# A nanobody against a GIY-YIG nuclease family protein

An arginine on one of the target's helices meets the starting nanobody through a salt bridge, hydrogen bonds and side-chain packing. The target is a GIY-YIG nuclease family protein from Flavobacteriaceae, possibly a single domain of it. All structures and binding effects here are model predictions, and experiments might show otherwise.

Target: MSHCYILYSKLKDKFYIGFTQENLMDRIAKHNKGTYGRNTYTVLATDWELFFSLKCECTDQAIAVEKHIKRMKSKTYIRNLRKYPEMCGRILDLYRNKCDKST

Starting nanobody: EVQLVESGGGLVQPGGSLRLSCAASGFTFSDYFMSWVRQAPGKGLEWVSYIGDNPYAINYADSVKGRFTISRDNSKNTLYLQMNSLRAEDTASYYCARGVPLNPGSVVWGQGTLVTVSS

Numbering is sequential along each chain and follows no antibody scheme. The target's Arg82 pairs with the binder's Asp53 in CDR2. Nearby, the binder's Phe33 and Tyr50 rest on a largely hydrophobic strand around target Leu50, while CDR3 makes backbone hydrogen bonds to target Trp48 and Leu50. Each design applies swaps to the incumbent, the best binder so far.

## 1. N103Q/P104S

N103Q/P104S is predicted to be detrimental to binding, relative to the starting design. In CDR3, Asn103 hydrogen-bonds to the backbone of target Thr46, and Pro104 lies against target Asn32. A longer amide and a looser backbone could each unsettle the loop, but the variant has no reliable pose to distinguish them.

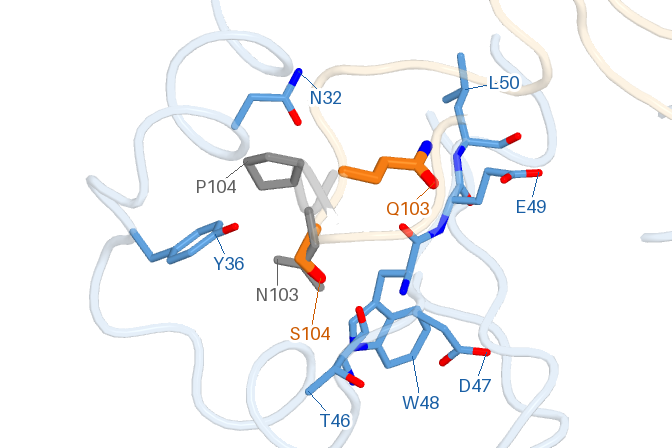
N103Q/P104S overlaid on the earlier pose, with old side chains gray, new ones orange and target residues, including Asn32 and Thr46, blue. Here and below, any dashes link polar atoms that lie close in one sampled model; only those that persist from model to model count as bonds in the text.

## 2. N54D

N54D is predicted to be a large regression from the incumbent. Asn54 in CDR2 hydrogen-bonds to the backbone of target Leu81 and Arg82. Aspartate keeps the shape but cannot donate a hydrogen bond, and would probably repel backbone carbonyls. No dependable pose emerges.

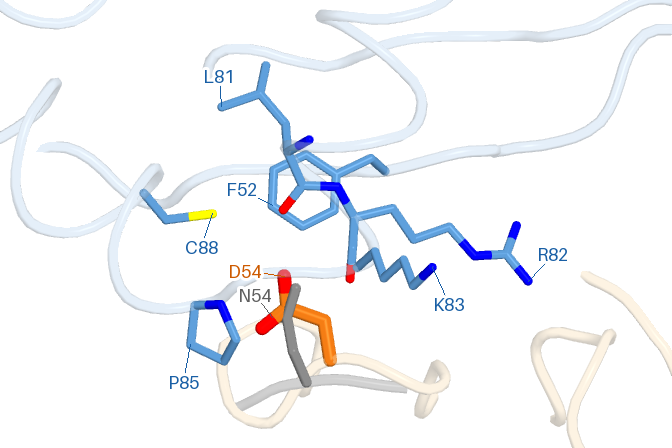
N54D overlaid on the earlier pose, beside target Leu81, Arg82 and Pro85.

## 3. P101L

Binding-wise, the P101L variant is predicted to be impaired. Pro101 in CDR3 only grazes target Ile28, Asn32, Trp48 and Glu49, yet without it the binder's placement becomes uncertain. Its ring may shape the backbone between Val100 and Leu102, both of which hydrogen-bond to the target.

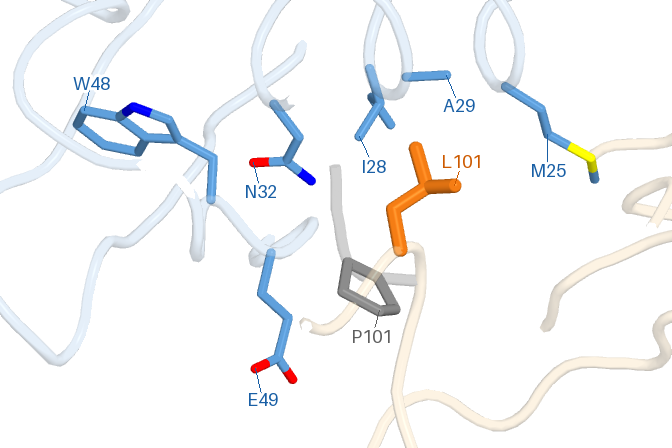
P101L near target Ile28, Asn32, Trp48 and Glu49.

## 4. Y32R/Y50L

In silico, the Y32R/Y50L variant's affinity declines relative to the incumbent. Tyr32 in CDR1 hardly reaches target Arg82, whereas Tyr50 in CDR2 covers target Leu24, Met25 and Leu50 and hydrogen-bonds to Ser53. Leucine lacks both the reach and the hydroxyl, making it the likelier culprit, though the swaps are not separated and the pose is unresolved.

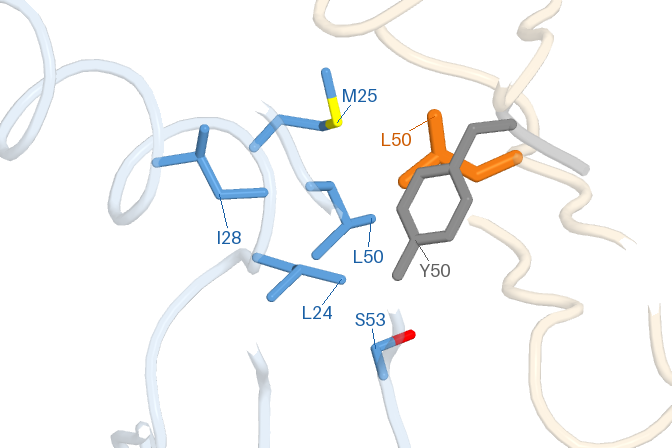
Y50L among target Leu24, Met25, Leu50 and Ser53.

## 5. Y50D/S106E

Y50D/S106E lowers predicted affinity sharply. Aspartate replaces the ring of Tyr50 with a charge facing a hydrophobic patch, where shedding water should be costly. Ser106 in CDR3 only brushes target Thr46, but glutamate there may approach target Asp47. Either could hurt, and no trustworthy pose is available.

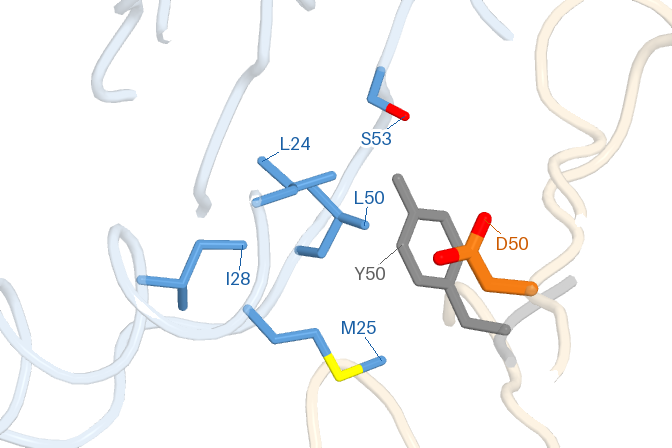
Y50D among target Leu24, Met25, Leu50 and Ser53.

## 6. P55V/P101Q

The computed binding verdict on P55V/P101Q: worsened. Pro55 in CDR2 sits against target Pro85, while Pro101 makes only glancing contacts. Losing both rings may loosen two loops, and the binder finds no settled placement. Since replacing Pro101 alone has already hurt, this says little about Pro55.

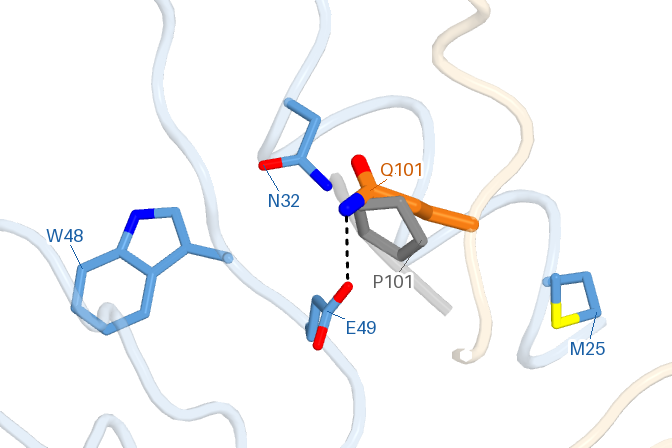
P101Q near target Asn32, Trp48 and Glu49.

## 7. N54K/Y56W

N54K/Y56W is predicted to bind less well than the incumbent. Lysine is probably too long to reproduce the hydrogen bonds of Asn54, and brings positive charge near target Arg82. Tyr56 nestles among target Leu54, Pro85, Cys88 and Leu92, where tryptophan may not fit. With the pose uncertain, neither swap can be singled out.

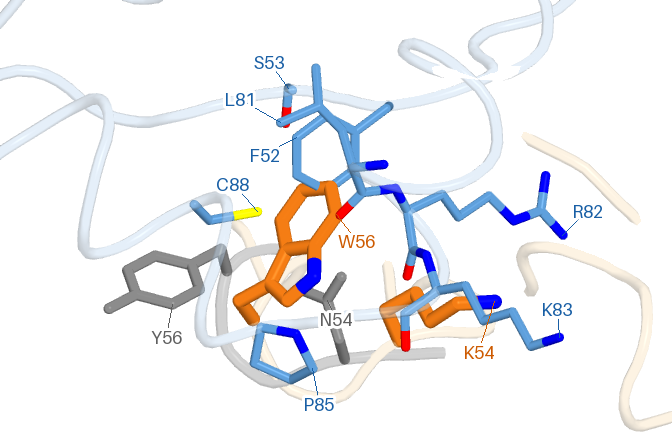
N54K/Y56W overlaid on the earlier pose, beside target Leu81, Arg82, Pro85 and Cys88.

## 8. A57L/S106R

A57L/S106R is a predicted improvement and becomes the incumbent. Ala57 in CDR2 touches only target Phe52, whereas leucine also reaches Ser53 and Arg82, plausibly filling spare room. Arg106 lies against target Asp47, a complementary charge, although no salt bridge is seen. The binder's Phe33 loses contact with target Phe52, and its Leu102 with target Glu49. Either swap, or both, may supply the gain.

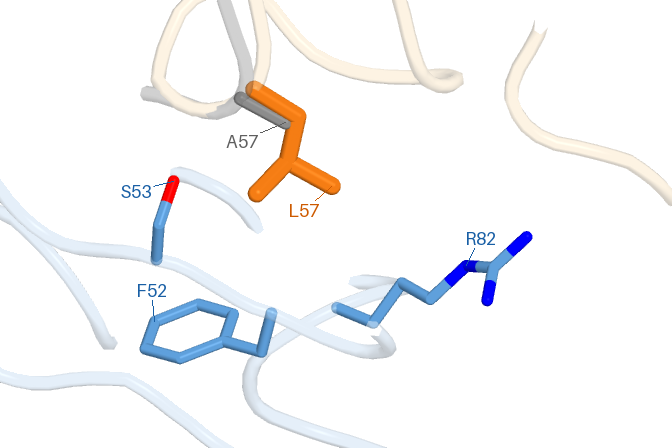
A57L beside target Phe52, Ser53 and Arg82.

## 9. V100I/G105R

For binding, the V100I/G105R variant is modelled as improved, and both CDR3 swaps carry forward. Ile100 keeps valine's packing and backbone hydrogen bond with target Leu50, but touches Met25 instead of Ile28. Position 105 has no lasting target contact before or after, and the binder's Asn103 and Pro104 lose theirs. A better hydrophobic fit is plausible, but an indirect effect of Arg105 cannot be excluded.

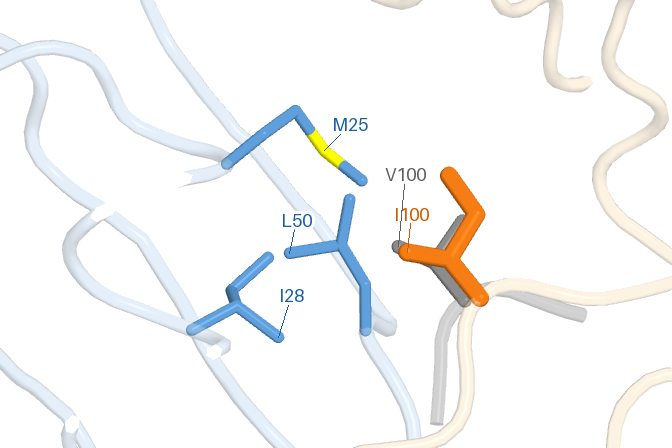
V100I beside target Met25, Ile28 and Leu50.

## 10. P101T

With P101T, computed affinity falls below the incumbent's. Like proline, threonine merely skims target Trp48 and Glu49, adding a faint touch on Asn32, and the binder's Asn59 gains a hydrogen bond to target His3. These contacts do not explain the decline, which again suggests that proline holds the loop's shape.

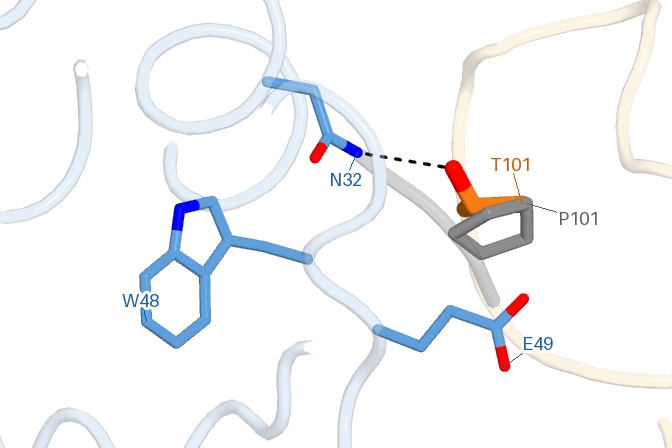
P101T near target Asn32, Trp48 and Glu49.

## 11. F33P/P101R

F33P/P101R is expected to lower affinity greatly. Phe33 in CDR1 spans target Leu50, Phe51 and Arg82, but proline retains only Arg82. Arg101 settles against target Glu49, and the binder's Tyr60 and Asp62 gain hydrogen bonds to target Asn23. These additions apparently cannot offset the loss of the aromatic ring, of Pro101, or of both.

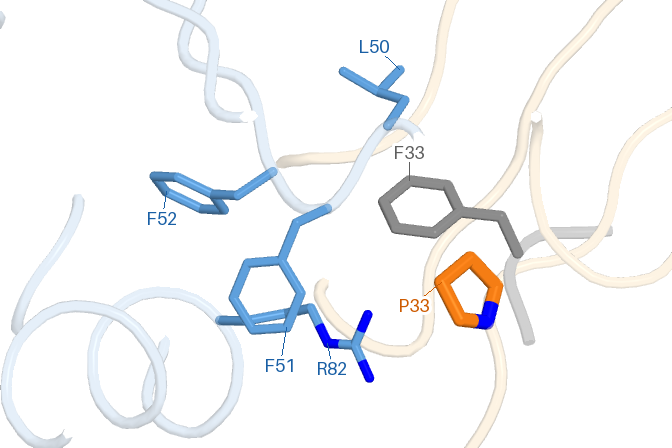
F33P facing target Leu50, Phe51, Phe52 and Arg82.

## 12. F33W

The predicted verdict on F33W is much worse binding. Tryptophan keeps the contacts of Phe33 and adds target Phe52. However, the binder's Ile100 loses its backbone hydrogen bond to target Leu50, and its Leu102 leaves target Leu7 and His31. The larger ring seems to gain local contact by unseating CDR3.

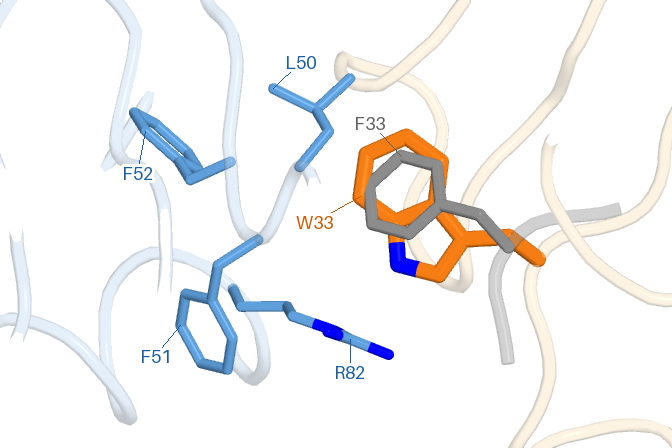
F33W facing target Leu50, Phe51, Phe52 and Arg82.

## 13. Y32K

Y32K is expected to be beneficial for binding, and the variant takes over as incumbent. Lysine, like tyrosine, makes only marginal contact with target Arg82, so the contacts offer no explanation. Its success alone also cautions against blaming positive charge at this position for the result of design 4.

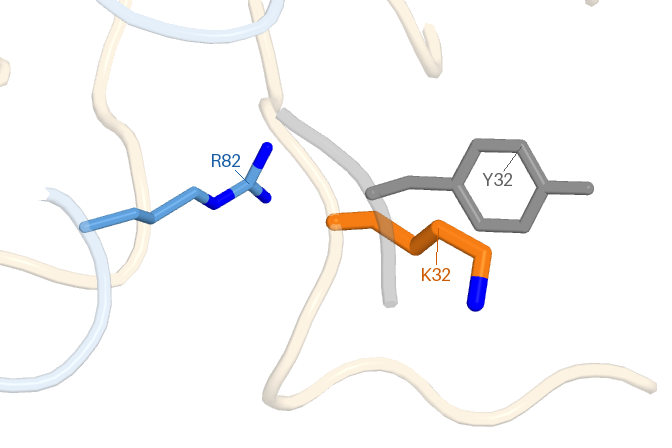
Y32K near target Arg82.

## 14. D53Y

D53Y registers as a large predicted regression. Asp53 lies against target Arg82 and forms a salt bridge with it. Tyrosine removes the countercharge and adds bulk, either of which could explain why no credible pose remains.

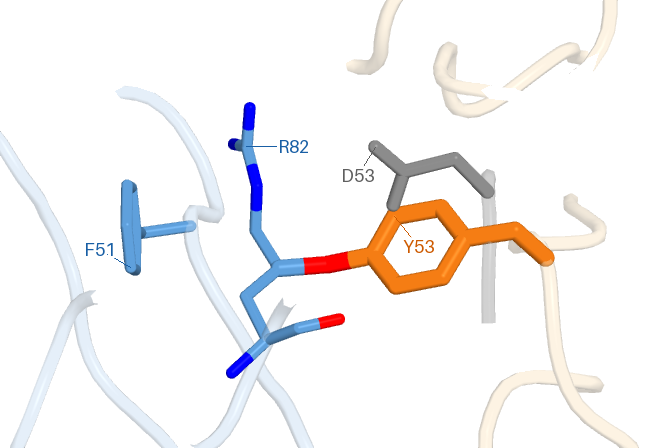
D53Y beside target Phe51 and Arg82.

## 15. F33Y/L57D

In binding terms, the F33Y/L57D variant is computed to be impaired. Tyr33 stays on target Leu50 and trades packing on Phe51 for a hydrogen bond to its backbone. Asp57 still touches target Phe52 and now hydrogen-bonds to Ser53. Both let go of target Arg82, the binder shifts, and its Ile100 loses the backbone bond to target Leu50. The new polar contacts, which must compete with water, seem a poor exchange.

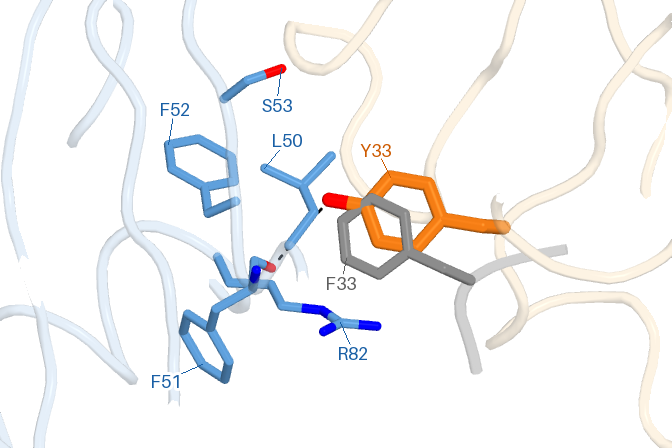
F33Y facing target Leu50, Phe51 and Arg82.

## 16. F33W/Y50L

In silico, the F33W/Y50L variant's affinity drops far below the incumbent's. Trp33 loses target Phe51, and the binder's new leucine retains only target Met25 from the contacts of Tyr50. The pose moves, breaking the backbone hydrogen bonds from binder Asp31 to target Arg82 and from binder Ile100 to target Leu50. Shrinking one aromatic residue does not rescue enlarging the other.

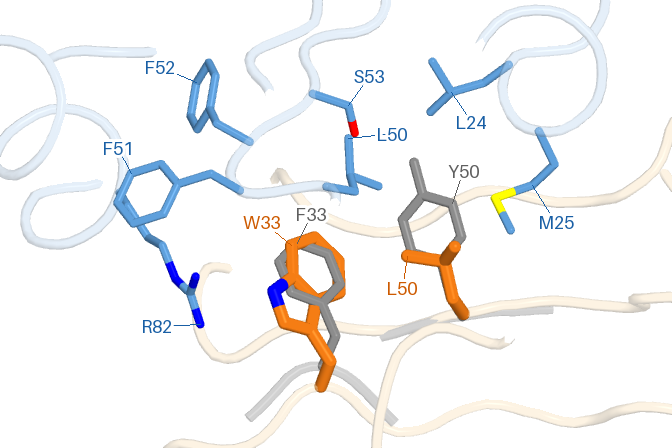
F33W/Y50L facing target Leu24, Met25, Leu50, Phe51 and Arg82.

## What this target wants from a binder

The best binder is design 13, carrying Y32K/A57L/V100I/G105R/S106R. It is predicted to bind far better than the start, with moderate confidence in the interface.

Final nanobody: EVQLVESGGGLVQPGGSLRLSCAASGFTFSDKFMSWVRQAPGKGLEWVSYIGDNPYLINYADSVKGRFTISRDNSKNTLYLQMNSLRAEDTASYYCARGIPLNPRRVVWGQGTLVTVSS

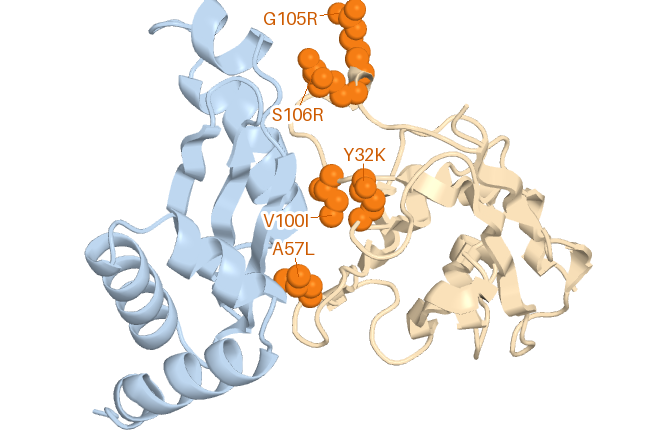
The final complex, with the target pale blue, the binder pale orange and side chains that differ from the start as orange spheres.

Around target Arg82, the predictions favor a carboxylate at binder position 53 and a short, neutral hydrogen-bond donor at 54. Over target Leu50 they favor phenylalanine at 33 and tyrosine at 50, though the latter is only ever replaced alongside another swap. The binder's Tyr56 and Leu102 provide further hydrophobic packing, and Pro101 appears to support the backbone pairing of CDR3 with target Trp48 and Leu50.

The predicted gains come with somewhat larger aliphatic side chains at binder positions 57 and 100 and basic ones at 32, 105 and 106, of which only Lys32 is tested alone. The predictions argue against enlarging Phe33, replacing Pro101, giving up the Asp53 salt bridge, or placing acids against the hydrophobic patch or the target backbone beside Asn54. Above all, they disfavor new contacts that cost CDR3 its backbone bond to target Leu50.